# Shaping a nanobody against a bacterial DDE-type integrase/transposase/recombinase

A tryptophan is the most distinctive residue at this site, its broad ring set among β-strands that mix hydrophobic and polar side chains. The target is a bacterial DDE-type integrase/transposase/recombinase, possibly a single domain of it, and the binder is a 112-residue nanobody. Every structure and binding effect described here comes from computation, with nothing measured.

Target sequence: QNLLNQKFNPDKPNQVWSTDFTYISIGYKKYVYLCAILDLYSRKCIAWKLSHHMDAKLACDTLELALNKRKIEETLLFHSDQGSQFKARELRKIIDDNTIMHSFSKPGYPYE

Starting nanobody: EVQLVESGGGLVQAGGSLRLSCVASGIGYNLDFMAWYRQPPGNERDWVATIIVDVILYADSVKGRFTVSRDNAKNTLYLQMNSLEPEDTATYYCWDILLNIWGQGTLVTVSS

Folding the sequences together gives this model.
Amino acid sequence: QNLLNQKFNPDKPNQVWSTDFTYISIGYKKYVYLCAILDLYSRKCIAWKLSHHMDAKLACDTLELALNKRKIEETLLFHSDQGSQFKARELRKIIDDNTIMHSFSKPGYPYE
Amino acid sequence: EVQLVESGGGLVQAGGSLRLSCVASGIGYNLDFMAWYRQPPGNERDWVATIIVDVILYADSVKGRFTVSRDNAKNTLYLQMNSLEPEDTATYYCWDILLNIWGQGTLVTVSS
């Protein structure tokens, strides 16, 4: 369920992280997937990783990198779309082990 | 709010050169995940170059003629365009991959 129904506006770091997958051109009809995690307080990219596969492993590896870089002292909201890579069992385990709340965007209208 | 503003476009003869700038507003802006696209008149946007941290990739049609560089102190991404051809005529856009923000574009016209 989407725990945020409006603009994200946290008042300190490590309250809300946002993640998404983007495919990026690396040649003629050649792409890679970028997973990036942003801290919405600073809009700084905490961690990122590239892969030829848009899968749960990429999301998990990127989240692990972010958790290694930041000390989480309070409840963290982790926001993503409803892609299958973000609903995977492997990712949920990391989220549960770190006491993170997972928020999902509404289908169809992420920009308005 | 982050905004991207392209400049440096204009009219140039075939074989000439131009340098485009993409200036980002905002404190501590990160230029590590950027792209250049162009839209020829009456056509779709075409990929020109992708920038991922230290890796810069170019479309085959511009490789060897176009060069991307950054000045992080000025929050500016550059596109140096040499040996311009009439088919390079387009509106050129910079794109922030992580924030999904596009500039308004700058028009380049290459005459015969």
């Amino acid at each position: 369920q989407n725990l945020l129904n409006q603009k994200f506006n946290p008042d300190k770091p490590n309250q809300v992280w946002s993640t998404d997958f983007t495919y990026i051109s690396i040649g003629y009809k050649k792409y890679v997937y970028l997973c990036a995690i942003l801290d919405l307080y600073s809009r700084k990219c905490i961690a990122w990783k590239l892969s030829h596969h848009m899968d749960a492993k990429l999301a998990c590896d990127t989240l692990e990198l972010a958790l290694n870089k930041r000390k989480i002292e309070e409840t963290l909201l982790f926001h993503s779309d409803q892609g299958s890579q973000f609903k995977a069992r492997e990712l949920r385990k990391i989220i549960d082990d770190n006491t993170i709340m997972h928020s999902f965007s509404k289908p169809g209208y992420p920009y308005e | 709010e982050v905004q991207l503003v392209e400049s440096g476009g204009g009219l140039v003869q075939a074989g000439g050169s131009l340098r485009l700038s993409c200036v980002a507003s905002g404190i501590g802006y990160n230029l590590d995940f950027m792209a250049w696209y162009r839209q020829p008149p009456g056509n779709e946007r075409d990929w020109v170059a992708t920038i991922i941290v230290d890796v810069i990739l170019y479309a085959d049609s511009v490789k060897g003629r176009f060069t991307v560089s950054r000045d992080n102190a000025k929050n500016t991404l550059y596109l140096q365009m040499n040996s311009l051809e009439p088919e390079d005529t387009a509106t050129y856009y910079c794109w922030d991959i992580l924030l999904n923000i596009w500039g308004q574009g700058t028009l380049v016209t290459v005459s015969s």

Numbering runs sequentially along each chain, with no antibody scheme applied. That tryptophan is the target's W48, met at the start by the nanobody's F33, I52 and V53. Each design is built on and compared with the parent sequence, meaning the best one so far.

## 1. What does I97→L do in CDR3?

Predicted affinity holds level, so the parent sequence stays. Leucine rests against the target's T22 and I24, as isoleucine does, and adds a backbone hydrogen bond to T22. The two isomers appear to serve equally well here.

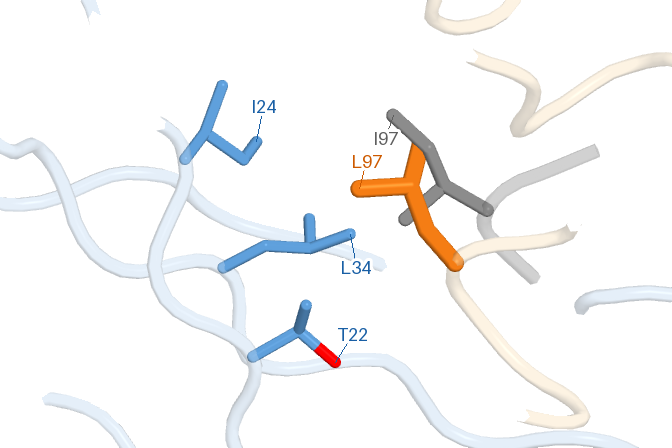
I97→L beside target T22, I24 and L34, with the old side chain gray, the new one orange and target residues blue. Here and below, any dashes link polar atoms that lie close in one sampled model; the text goes by what most predictions agree on, which may be fewer bonds.

## 2. How does L99→F fare in CDR3?

This substitution is predicted to boost binding and is carried forward. Leucine only grazes the target's L38, whereas phenylalanine lies against both L38 and R43. The ring probably benefits from its longer reach, and it suits both a leucine and an arginine's long side chain. The nanobody's L98 also gains contact with L38, and its Y37 forms a hydrogen bond to target S25.

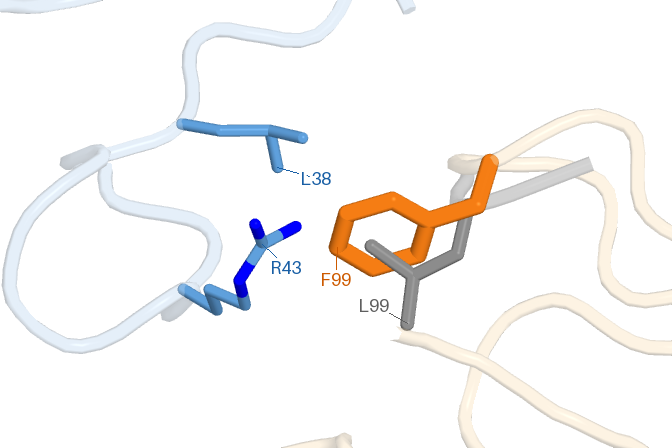
L99→F with target L38 and R43.

## 3. What follows from F33→M in CDR1?

Predicted affinity falls, and F33 stays. Phenylalanine sits against the target's L34 and W48, while methionine keeps W48 but trades L34 for C45. The nanobody's Y37 and T50 lose their hydrogen bonds to target S25, and its W95 leaves target T22. A flexible chain may brace the interface less well than a rigid ring.

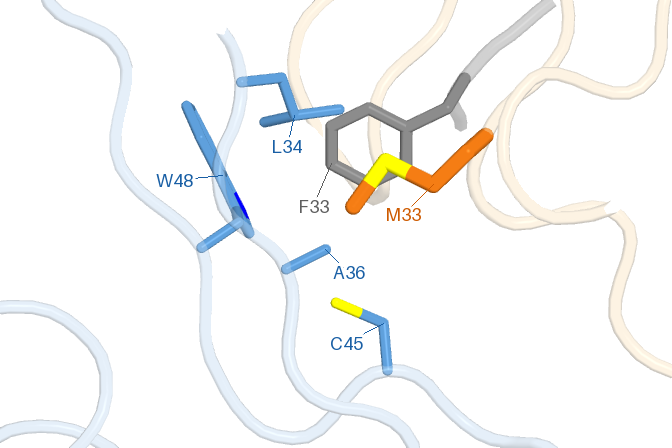
F33→M among target L34, A36, C45 and W48.

## 4. Does G28→T in CDR1 change anything?

Predicted binding is about the same, and the parent sequence is retained. Glycine brushes the target's S42, R43 and K44, and threonine makes no lasting contact. Those faint touches seem to contribute little.

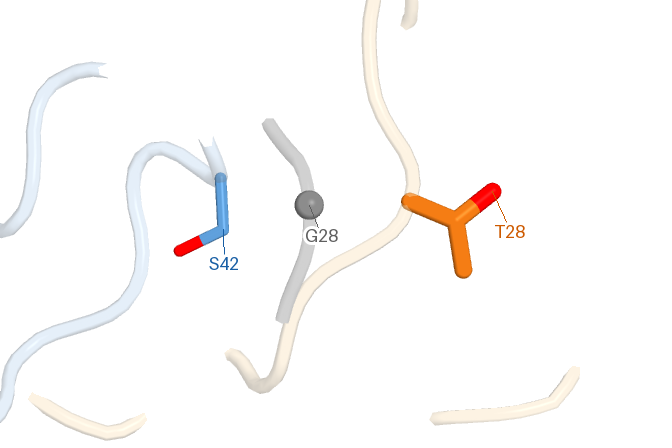
G28→T near target S42.

## 5. What is the effect of L98→I in CDR3?

The substitution is predicted to diminish binding, so leucine remains. L98 spans the target's L38 and C45, but isoleucine reaches only C45. The nanobody's F33 picks up target L50, apparently without making up the difference. Branching closer to the backbone may give isoleucine a poorer shape for this hydrophobic patch.

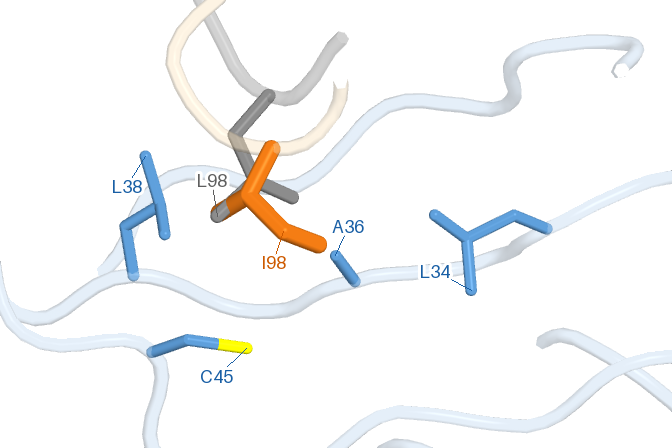
L98→I with target L34, A36, L38 and C45.

## 6. How do T50→I and I52→Y in CDR2 combine with L98→Y in CDR3?

Predicted affinity falls steeply, and the design is dropped. In the parent sequence, T50 touches target I24 and hydrogen-bonds to the backbone of S25, I52 meets target L50, and L98 covers target L38 and C45. The variant has no reliable modelled pose. Losing the threonine hydroxyl or crowding in the tyrosines could be responsible, but this design cannot separate the causes.

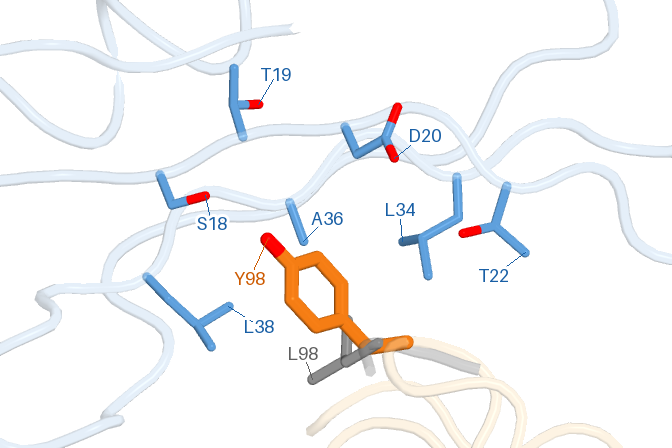
L98→Y amid target S18, T19, D20, T22, L34, A36 and L38.

## 7. What happens with I97→S in CDR3?

Predicted affinity scarcely moves, and the parent sequence stands. Serine keeps contact with the target's I24 but gives up T22, while the neighboring L98 loses target L38. Tolerance of such a small, polar residue suggests that hydrophobic bulk at position 97 matters little.

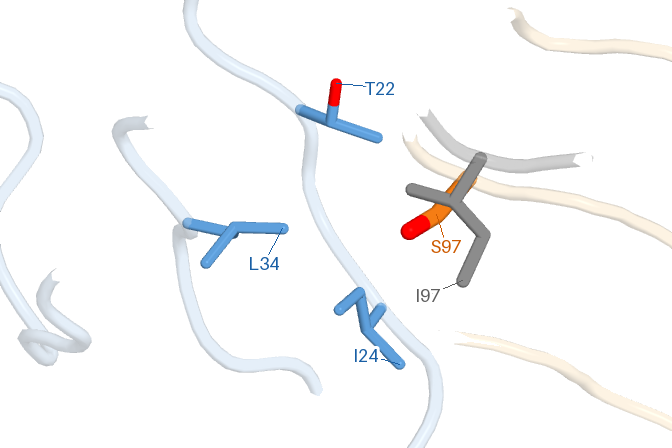
I97→S beside target T22, I24 and L34.

## 8. Where does F33→D in CDR1 lead?

It is predicted to diminish binding severely and is set aside. The ring that lies against the target's L34 and W48 is gone, and the complex can no longer be modelled with confidence. A short, charged side chain probably covers too little of this nonpolar surface and is costly to shield from water.

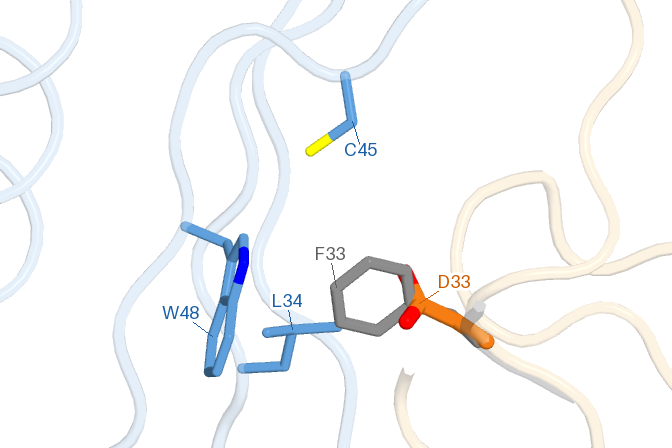
F33→D, with the variant laid onto the earlier design's pose, beside target L34, C45 and W48.

## 9. How does V53→F play out in CDR2?

Predicted affinity falls, so valine is kept. Both side chains contact the target's W48, and the larger one finds no additional partner. The contacts do not explain the loss, but offering the tryptophan another ring is evidently not enough to help.

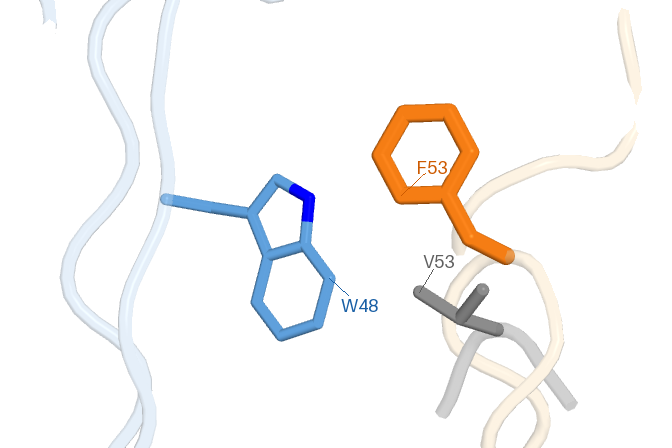
V53→F next to target W48.

## 10. What does I97→P mean for CDR3?

Predicted binding is essentially unchanged, as is the parent sequence. Like serine, proline keeps the target's I24 and loses T22, and the nanobody's L98 again parts from target L38. Proline restricts the backbone and has no amide hydrogen to donate, so this position appears unusually permissive.

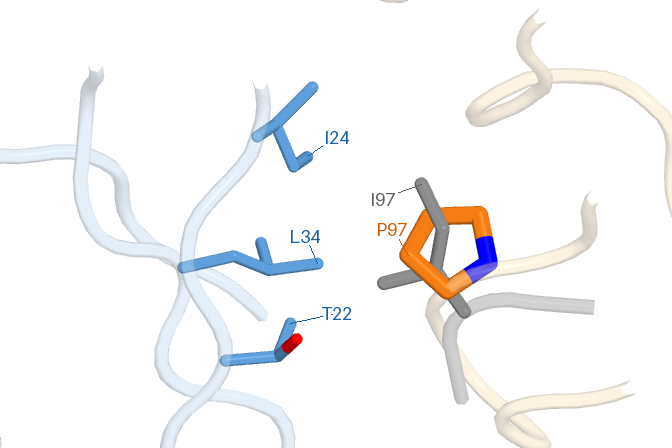
I97→P beside target T22, I24 and L34.

## 11. Does G28→K in CDR1 make a difference?

Predicted affinity stays level, and glycine remains. Its light touches on the target's S42, R43 and K44 disappear, and lysine finds no stable partner. A positive charge might be repelled by R43 and K44, but no penalty shows, perhaps because the side chain can stay in solvent.

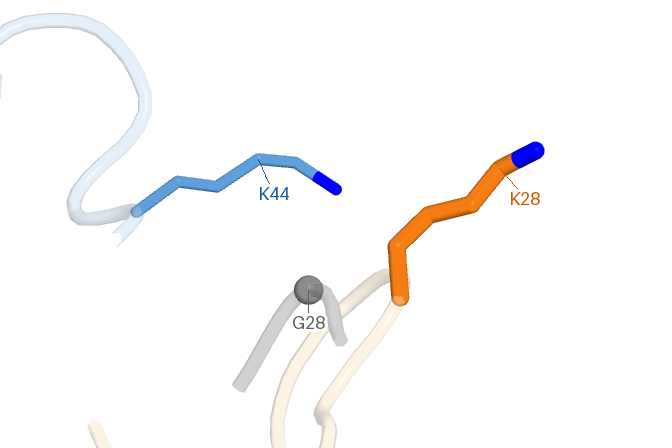
G28→K near target K44, with the old binder laid onto the new pose.

## 12. What does I52→Y in CDR2 do alone?

Predicted affinity drops sharply, and I52 is retained. Isoleucine lies against the target's L50, whereas the tyrosine variant yields no trustworthy pose. A bulky ring tipped with a hydroxyl may not fit this hydrophobic spot. This substitution could by itself account for the result of design 6, which leaves the effects of the other two substitutions there unresolved.

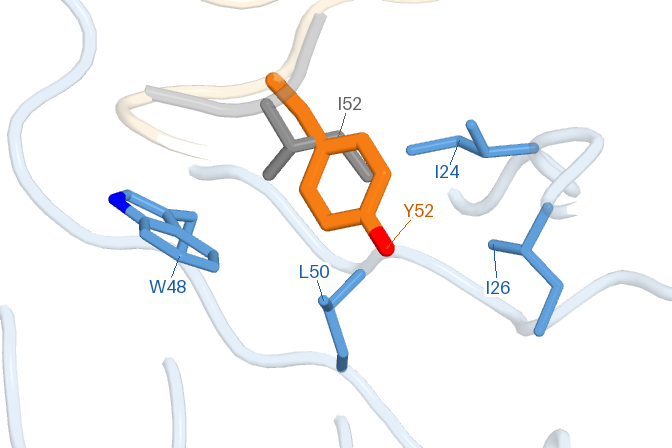
I52→Y among target I24, I26, W48 and L50.

## 13. What comes of T50→S in CDR2 with I97→S and L98→S in CDR3?

Together they are predicted to diminish binding, and none is kept. S50 preserves the hydrogen bond to the backbone of target S25 but loses I24. S97 exchanges packing for hydrogen bonds to target T22 and the Y23 backbone, while S98 lets go of target L38 and C45. As the pose shifts, the nanobody's F33 gains target A36 and C45, and its F99 loses L38.

The new polar contacts seem not to repay the lost packing. Since I97→S alone is neutral, suspicion falls on the other two substitutions or on the combination.

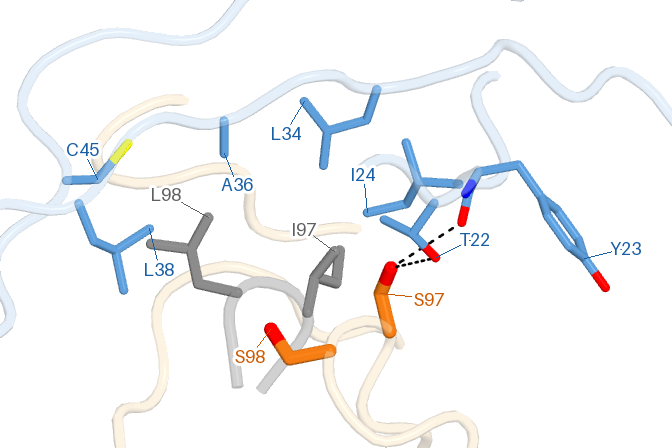
I97→S and L98→S with target T22, Y23, I24, L34, A36, L38 and C45.

## 14. How does L98→F fare in CDR3?

Predicted affinity falls, and leucine stays. Phenylalanine keeps the target's L38, leaves C45 and spreads onto S18, T19, D20 and A36. The pose shifts, letting the nanobody's N30 hydrogen-bond to the backbone at target S42 and R43. However, its T50 loses the bond to target S25, and its W95 loses target T22. The ring may win its wider footprint by pushing the binder out of a better position.

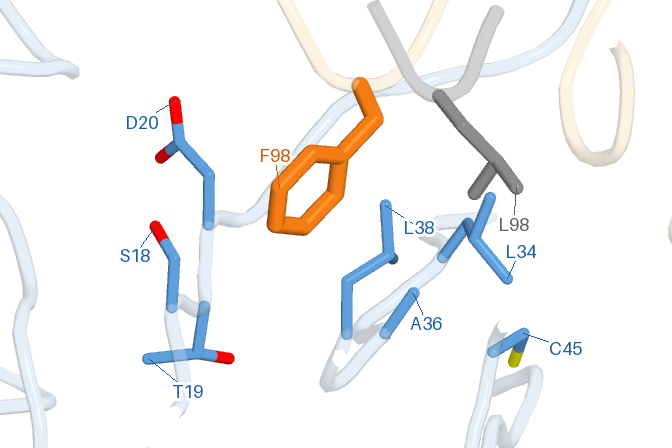
L98→F amid target S18, T19, D20, L34, A36, L38 and C45.

## 15. What is the result of F33→H in CDR1?

The substitution is predicted to diminish binding greatly and is discarded. No dependable pose emerges to replace phenylalanine's packing on the target's L34 and W48. Histidine is aromatic but smaller and more polar. Taken with methionine and aspartate, it suggests that this position needs both a ring and hydrophobicity.

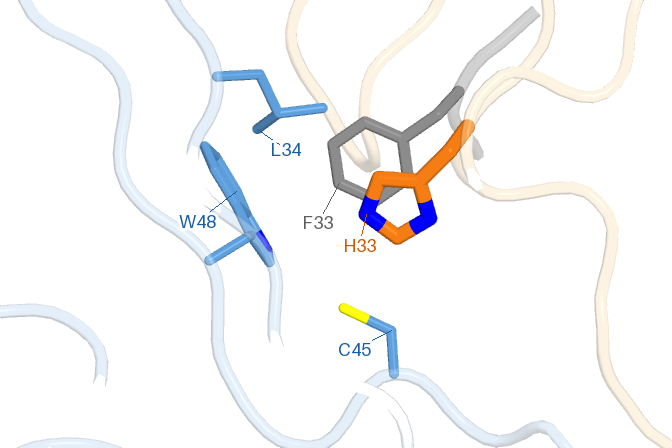
F33→H with target L34, C45 and W48.

## 16. What does L57→F do in CDR2?

Predicted affinity rises, and this design becomes the parent sequence. Both residues contact the target's I26, so the gain may come from a broader nonpolar face covering the same isoleucine. The nanobody's Y37 loses its hydrogen bond to target S25, which therefore seems dispensable.

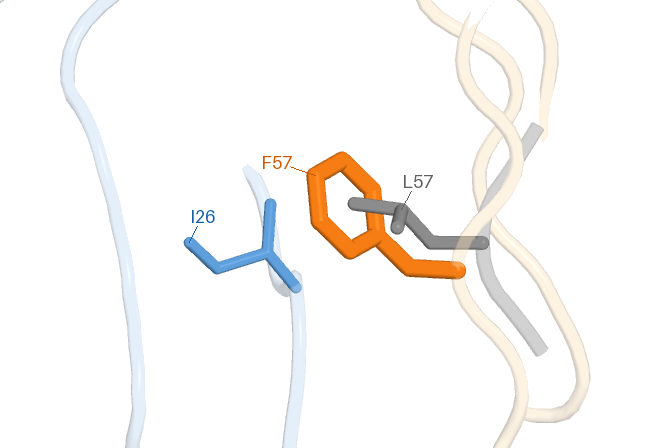
L57→F beside target I26.

## 17. How do V53→I and F57→L in CDR2 work with I97→Q in CDR3?

The trio is predicted to diminish binding, so the parent sequence stands. I53 still meets the target's W48, and L57 still meets I26. Q97 keeps target I24 and makes hydrogen bonds to T22 and S25. Around target S25, the nanobody's Y37 regains its bond and T50 adds packing, but W47 loses contact. The nanobody's F33 also reaches target I24.

Undoing the favorable ring at position 57 plausibly contributes, though the other substitutions are not tested singly. Again, extra hydrogen bonds do not ensure a better prediction.

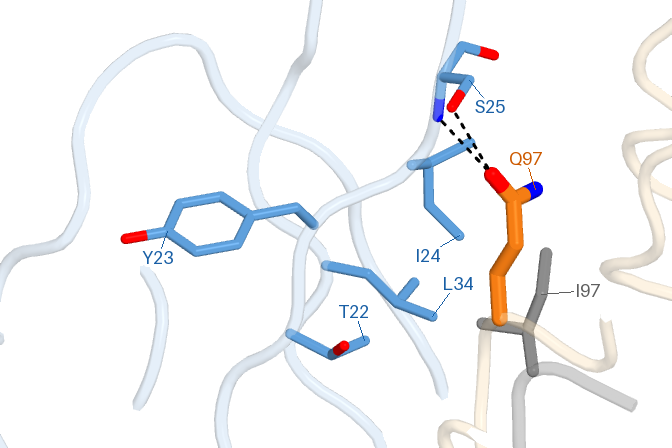
I97→Q with target T22, Y23, I24, S25 and L34.

## 18. What follows from Y29→A in CDR1?

Predicted affinity rises, and alanine is carried forward. Neither side chain has a lasting contact with the target. The nearby nanobody residue I27, however, now rests against target R43 and hydrogen-bonds to it through its own backbone. Removing the large ring may let the loop settle closer.

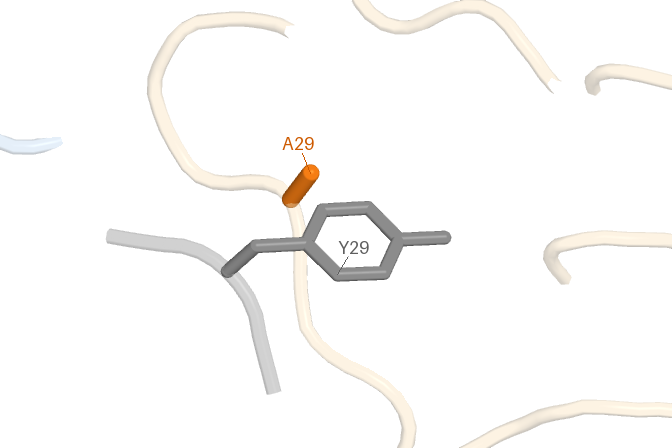
Y29→A, with no target residue close enough to be drawn.

## 19. What happens when N30→D and L31→V in CDR1 join V55→I in CDR2?

The combination is predicted to boost binding, and all three are kept. None of the old residues engages the target consistently, nor does V31. D30 now grazes the target's K44, and I55 lightly touches its W48 and L50. The nanobody's F33 adds target C45, while its I52 loses L50. Charge attraction to K44 or extra hydrophobic cover could help, but no single substitution can be credited.

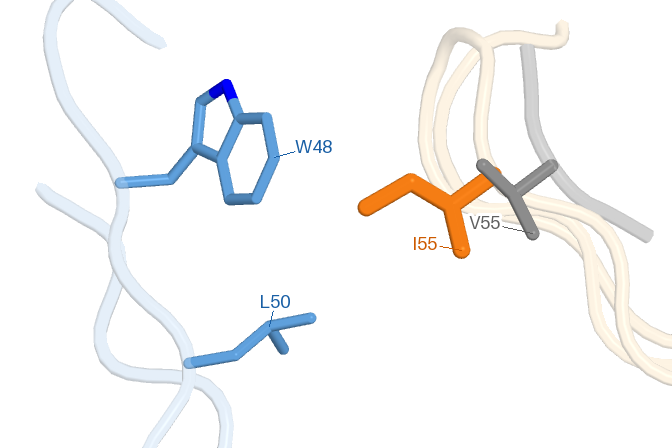
V55→I near target W48 and L50.

## The resulting nanobody

Design 19 is the best overall, with a confidently modelled interface and predicted binding far better than at the start. It carries Y29→A, N30→D, L31→V, V55→I, L57→F and L99→F.

Final nanobody: EVQLVESGGGLVQAGGSLRLSCVASGIGADVDFMAWYRQPPGNERDWVATIIVDIIFYADSVKGRFTVSRDNAKNTLYLQMNSLEPEDTATYYCWDILFNIWGQGTLVTVSS

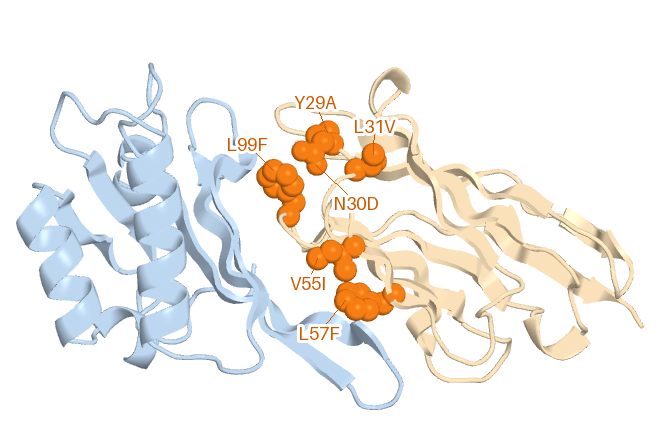
The whole final complex, with the target pale blue, the binder pale orange and side chains that differ from the start as orange spheres.

## What this target wants from a binder

The predictions favor close-fitting hydrophobic cover of the target's strands. Around target W48, that means a nonpolar ring at nanobody position 33, which also covers target L34 and C45, and compact aliphatic residues such as I52 and V53. Phenylalanine is preferred to leucine at position 57, facing target I26, and at position 99, facing target L38 and R43. At position 98, leucine does better than isoleucine or phenylalanine, although it is not among the final model's main contacts.

The nanobody's T50 supplies a hydrogen bond to the backbone of target S25, its W47 lies along target S25 to G27, and its W95 meets target T22. These persist in the final model, but none is substituted alone. In CDR1, a small residue at position 29 is favored, possibly because it lets I27 reach target R43. Positions 28 and 97 tolerate varied side chains.

The predictions argue against polar or flexible replacements for F33, tyrosine at position 52, and phenylalanine at 53 or 98. They also discourage giving up well-fitted packing merely to add hydrogen bonds.